# Side-chain replacements in a minibinder against a Leptospira AhpC/TSA enzyme

The target is an antioxidant enzyme of the AhpC/TSA family from Leptospira, and the sequence used here may represent a single domain. The site consists of a stretch of β-strand and the neighbouring loops, where hydrophobic side chains lie among charged residues and accessible backbone groups.

Target sequence: MKFLPESFETREAVGIHLRSKTILPCLPPRLSLLVFLRHSGCIFSREAIADLKEIFETCLSFPPILFFFPGNLGDCERFFEGVWKDACVVSDPETEFYQDLELKTANIIQLASPEVLIGTARAALKGHFYGIPGSNTLQMPGVFLVVRDRIVWEHRYRHIGDHPDWKNLPGVTLLPGPEFDPGVLPA

Starting binder, a helical protein of 69 residues: MTPAERRRQRAARKGQRQLFRTLIKNGIDYEFEEVVEIFKEAYGLPMSPAVVEAMALELKAELEAEAAQ

All structures and all verdicts on binding come from prediction, not measurement. Each variant is compared with its parent, the best design so far, and its replacements are carried forward only if it comes out ahead. Because replacements are made together, explanations that single one out are inferences.

## G15A, I38L and E41T

This variant underperforms in silico. Binder Ala15 gains packing against target Gly171, and Leu38 exchanges target Arg150 for Met1 and Val147. Thr41 still touches target Arg148 but cannot form the glutamate's salt bridge, while the binder loop loses its hydrogen bonds to target Lys2. These polar losses may outweigh the new packing.

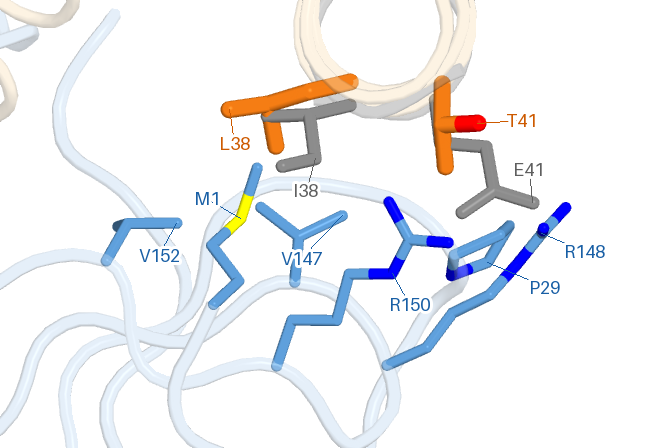
E41T and I38L beside target Val147, Arg148, Arg150 and Val152, with old side chains in gray, new ones in orange and target residues in blue. Throughout, dashed lines are the polar contacts of just the one model drawn; the text goes by what most predictions agree on, which may be fewer bonds.

## L23F and V52I

Predicted affinity decreases sharply with L23F and V52I, and no reliable binding mode emerges. In the parent, Leu23 of the first helix rests on target Val152, whereas Val52 of the third helix has no stable target contact. A phenyl ring may be too bulky at position 23, although an effect of Ile52 on the fold cannot be excluded.

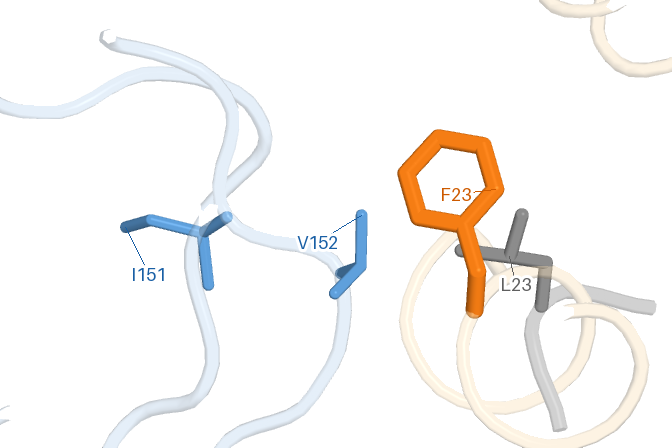
L23F beside target Ile151 and Val152.

## R8I and I28Q

The pair R8I and I28Q comes out far behind in the prediction, with no dependable placement on the target. The parent's Arg8 only grazes target Leu175, as its loop residue Ile28 does target Lys2, Ile151 and Val152. Such light contacts do not readily explain so large a loss.

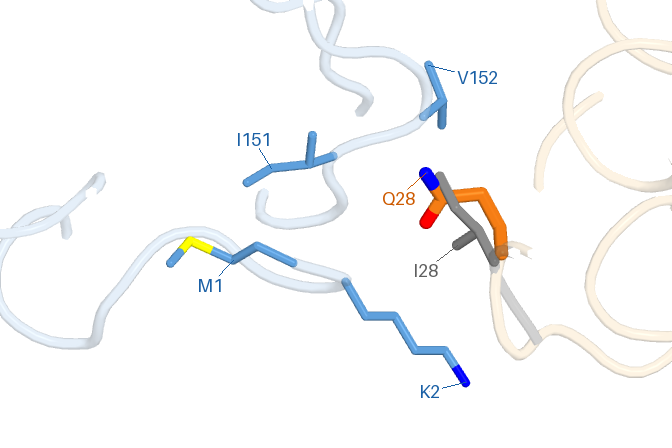
I28Q near target Lys2, Ile151 and Val152.

## L19Y and E41M

With L19Y and E41M, the modelled interface deteriorates severely, leaving the new contacts undefined. Binder Leu19 ordinarily lies against target Val152, where a larger, more polar tyrosine may fit poorly. Methionine at position 41 also removes the charge that pairs with target Arg148, so either replacement could be responsible.

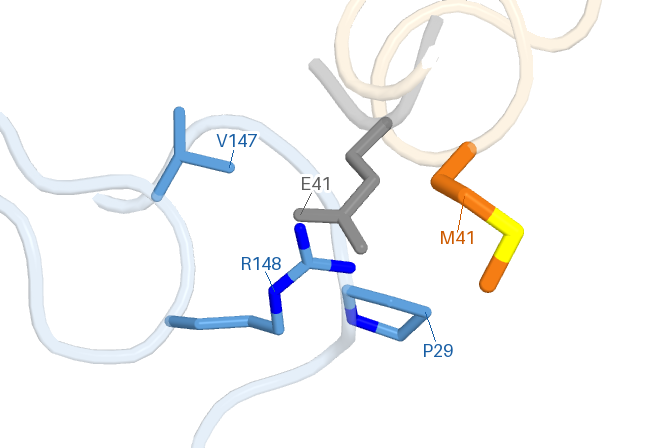
E41M beside target Pro29, Val147 and Arg148.

## K14R and Y30G

The variant carrying K14R and Y30G underperforms greatly in silico and cannot be positioned with confidence. K14R conserves the charge of a residue that only brushes target Thr173. Y30G is the likelier cause: it removes a ring that lies against target Lys2 and Arg150, along with hydrogen bonds to the backbone of target Lys2 and Ile151. Glycine may also loosen the binder loop.

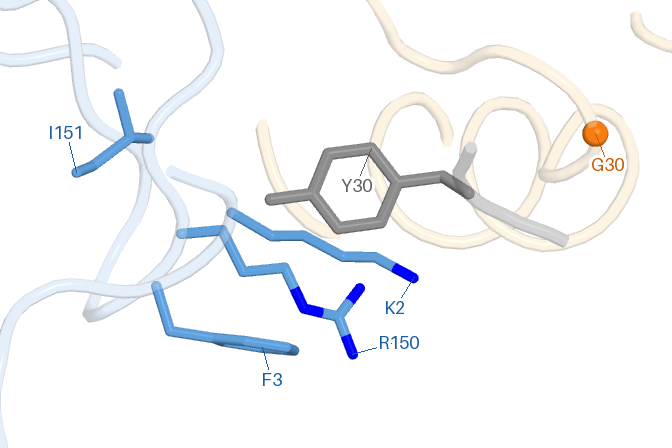
Y30G beside target Lys2, Phe3, Arg150 and Ile151.

## E34I and E41N

Predicted affinity decreases steeply under E34I and E41N, and the binder's orientation becomes uncertain. Both parent glutamates form salt bridges from the second helix, Glu34 with target Lys2 and Arg150, and Glu41 with target Arg148. Neutralising both plausibly leaves this basic patch without its charge partners.

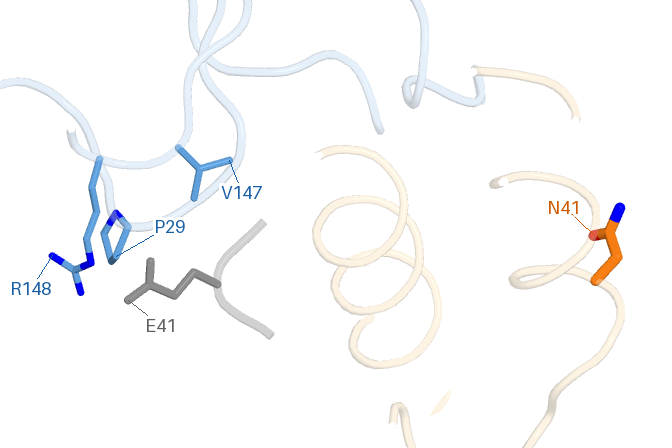
E41N near target Pro29, Val147 and Arg148.

## N26R and Y30R

N26R with Y30R comes out far behind in the prediction and yields no trustworthy complex. The parent's Asn26 makes only glancing contact with target Trp153, so the loss of binder Tyr30 again seems more important. Arginine there would also bring positive charge close to target Lys2 and Arg150.

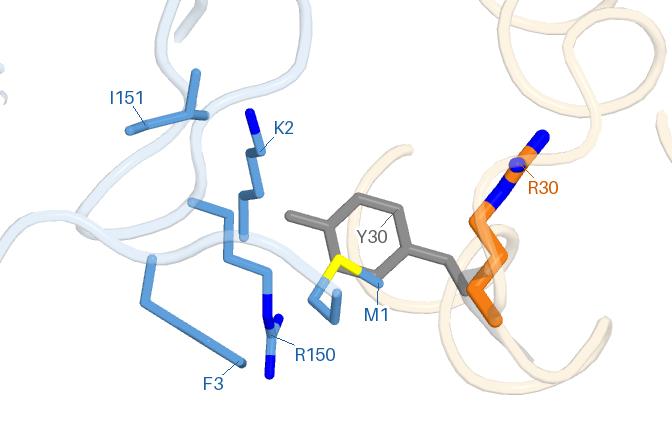
Y30R near target Lys2, Phe3, Arg150 and Ile151.

## L23A and I28E

The modelled interface deteriorates greatly with L23A and I28E, and no settled arrangement remains. Alanine probably covers target Val152 less well than binder Leu23, while Glu28 would place a charge near the same hydrophobic surface. Together with L23F, this suggests that leucine is a suitable size at position 23, though neither variant isolates it.

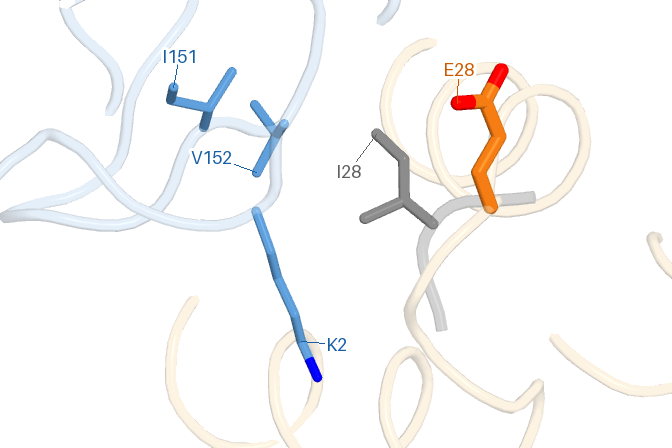
I28E near target Lys2, Ile151 and Val152.

## A11V and K14H

Combining A11V and K14H gives a variant that underperforms in silico. Binder His14 sits more closely against target Thr173 than the lysine does. Val11 also touches Thr173, but lacks the alanine's backbone hydrogen bond to it and its contact with target Leu175. Binder Ala42 separates from target Leu31 as well, so the added bulk may shift how the helices sit.

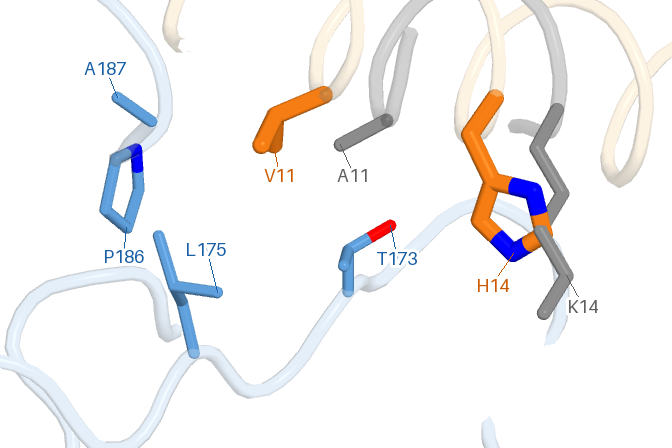
A11V and K14H near target Thr173 and Leu175.

## E41I and P46F

With E41I and P46F, the variant outperforms its parent in silico and takes its place. Binder Ile41 gives up the salt bridge to target Arg148 but packs against that residue, Pro29 and Val147. A branched hydrocarbon plausibly suits this patch, since even arginine has a nonpolar stem. Binder Gly15 also gains a backbone hydrogen bond to target Gly171, while some packing is lost elsewhere. Phe46 has no persistent target contact in this model, but may contribute indirectly.

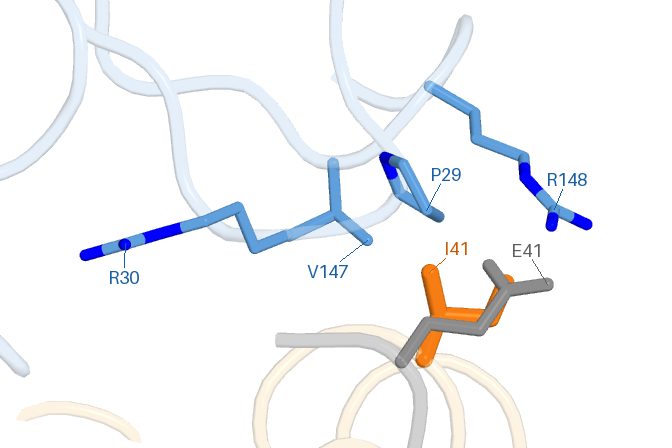
E41I beside target Pro29, Arg30, Val147 and Arg148.

## Y30L and I41M

Against the new parent, Y30L and I41M come out far behind in the prediction, without a credible bound geometry. Leucine cannot reproduce the side-chain hydrogen bonding of binder Tyr30, and flexible methionine may fit target Pro29 and Val147 less snugly than isoleucine. The two effects cannot be separated.

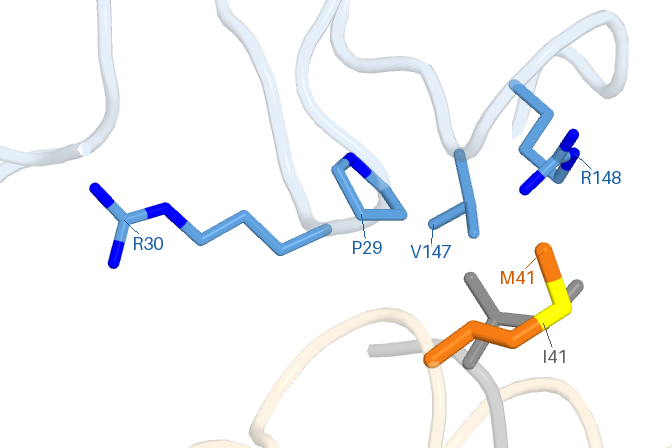
I41M beside target Pro29, Arg30, Val147 and Arg148.

## Q9E and A12V

Predicted affinity increases with Q9E and A12V, and both join the parent. Their own contacts do not explain the gain: binder position 9 has no lasting target partner, and position 12 only skims target Thr173, before and after. Elsewhere, binder Gln18 gains a hydrogen bond to the backbone of target Gly171 and Ile41 reaches target Arg30, while binder Gly15 and Asp29 lose backbone hydrogen bonds. The binder may be settling a little differently.

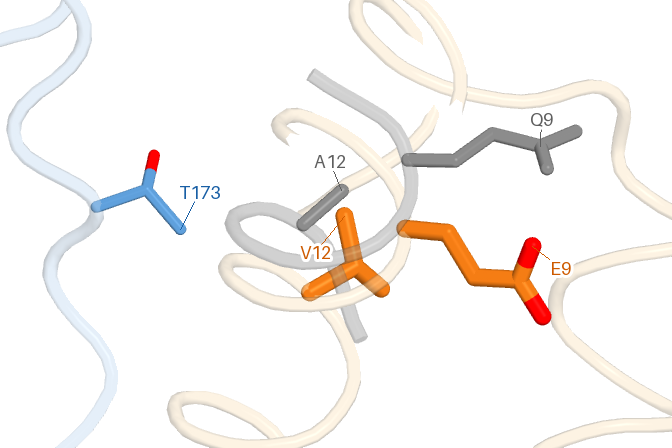
A12V and Q9E, shown with target Thr173.

## A4R, L45I and A61D

The modelled interface improves with A4R, L45I and A61D, and all three are carried forward. Unlike the alanine, binder Arg4 engages the target, hydrogen bonding to the backbone of Pro178 and lying against Glu179. Ile45 keeps the leucine's contacts with target Arg30 and Phe180 and adds Pro182, while Asp61 has no regular target partner. Broader contact near the target's C-terminus may account for the gain, which comes even though binder Tyr30 loses its hydrogen bonds to the target.

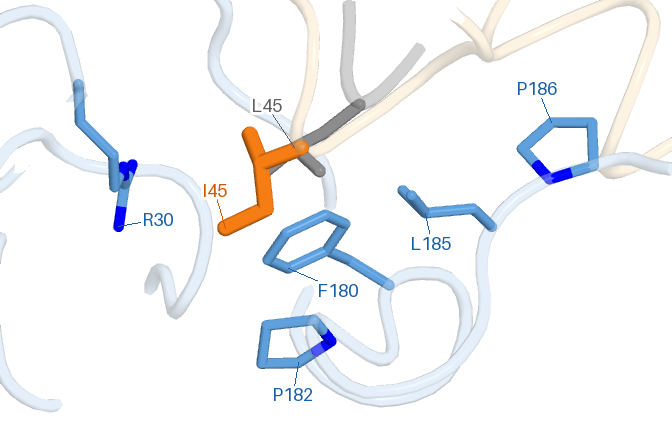
L45I beside target Arg30, Phe180 and Pro182.

## R7I, E34Y and G44M

This combination underperforms by a wide margin in silico, and its placement is unresolved. It removes the salt bridges from binder Arg7 to target Glu179 and from binder Glu34 to target Arg150. Their loss is a plausible cause, although replacing Gly44, which has no stable target contact, could also strain the binder's backbone.

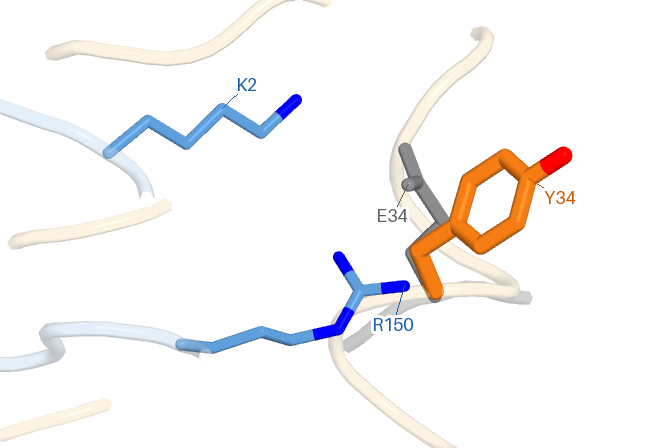
E34Y beside target Lys2 and Arg150.

## T2S, T22I and I28D

A large decrease in predicted affinity follows T2S, T22I and I28D, with no reliable complex to inspect. Of the three parent residues, only Thr22 consistently touches the target, at Trp153. The larger isoleucine may crowd that contact, but the charge introduced into the binder loop could also matter.

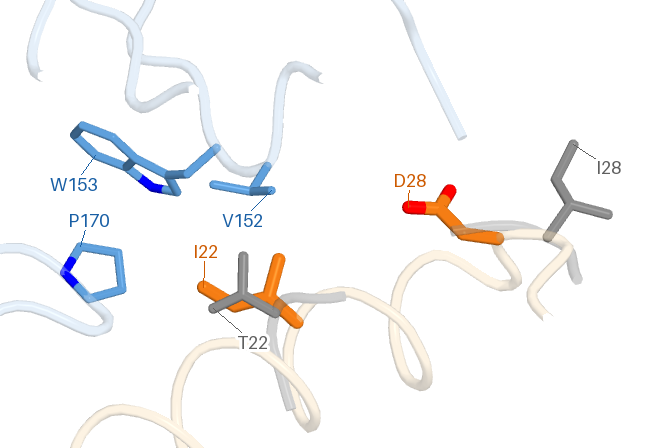
T22I and I28D, shown with target Val152, Trp153 and Pro170.

## G15A and I28D

G15A and I28D come out behind in the prediction. Binder Ala15 again presses on target Gly171, which the glycine only grazes, and Asp28 lightly touches target Lys2. Binder Thr22 and Glu37 gain polar contacts, but Arg7 loses its salt bridge to target Glu179 and Ile45 leaves target Arg30. Both variants containing Ala15 trail their parents, so its methyl group may hinder the helix's close approach.

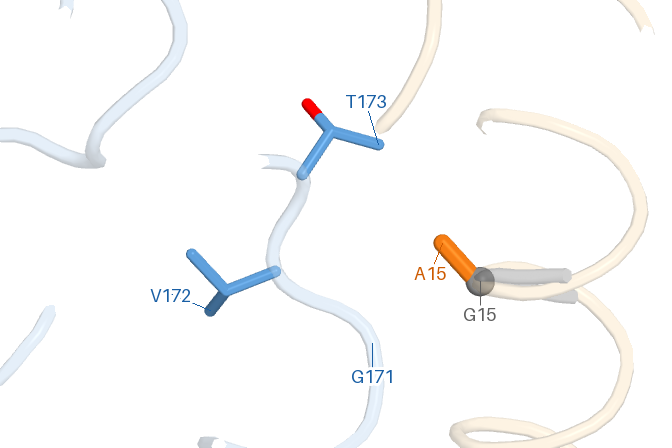
G15A beside target Gly171, Val172 and Thr173.

## I38L and I45D

Under I38L and I45D, the modelled interface deteriorates severely. Binder Leu38 retains target Val147 and Arg150 but loses Val152. Asp45 forms a salt bridge with target Arg30 while giving up the isoleucine's packing, including that against target Phe180 and Pro182. Neither the new charge pair nor added contacts from the first helix appear to repay the lost hydrophobic contact.

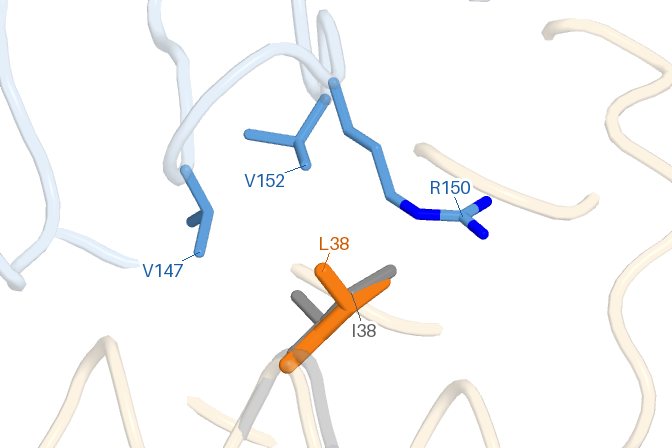
I38L beside target Val147, Arg150 and Val152.

## The design with A4R, Q9E, A12V, E41I, L45I, P46F and A61D

The best design carries these seven replacements and comes out far ahead of the starting binder in the prediction, with a confidently modelled interface.

Final sequence: MTPRERRRERAVRKGQRQLFRTLIKNGIDYEFEEVVEIFKIAYGIFMSPAVVEAMALELKDELEAEAAQ

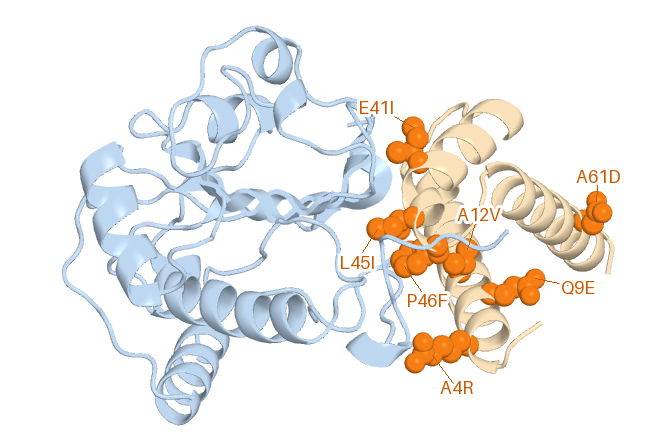
The whole final complex, with the target in pale blue, the binder in pale orange and side chains that differ from the start as orange spheres.

The predictions favor a binder that covers the target's strand surface with medium-sized aliphatic side chains. Binder Leu19, Leu23 and Ile38 converge on target Val152, with Thr22 against target Trp153. Hydrophobic contact continues along the second helix, where Ile41 meets target Pro29, Arg30, Val147 and Arg148, and Ile45 meets target Phe180 and Pro182. In the final model, binder Phe46 also lies against target Ser61, Thr173, Leu175 and Phe180.

Around this core, the favored design matches charges, pairing binder Glu34 with target Arg150 and placing binder Arg4 and Arg7 beside target Glu179. Binder Gln18 and Tyr43 hydrogen bond to the backbone of target Gly171. Binder Tyr30 rests on target Lys2, and every variant lacking it falls far behind, although its hydrogen bonds appear dispensable.

Since no replacement is tested alone, the cautions are provisional. The predictions favor keeping binder positions 11 and 15 small, and disfavor resizing the leucines at 19 and 23, substituting leucine at 38, removing the acid at 34, or placing polar side chains at 28 and 45. A nearby target arginine does not always call for an acid: at binder positions 41 and 45, designs with a packed isoleucine are predicted to bind better than those with a salt bridge.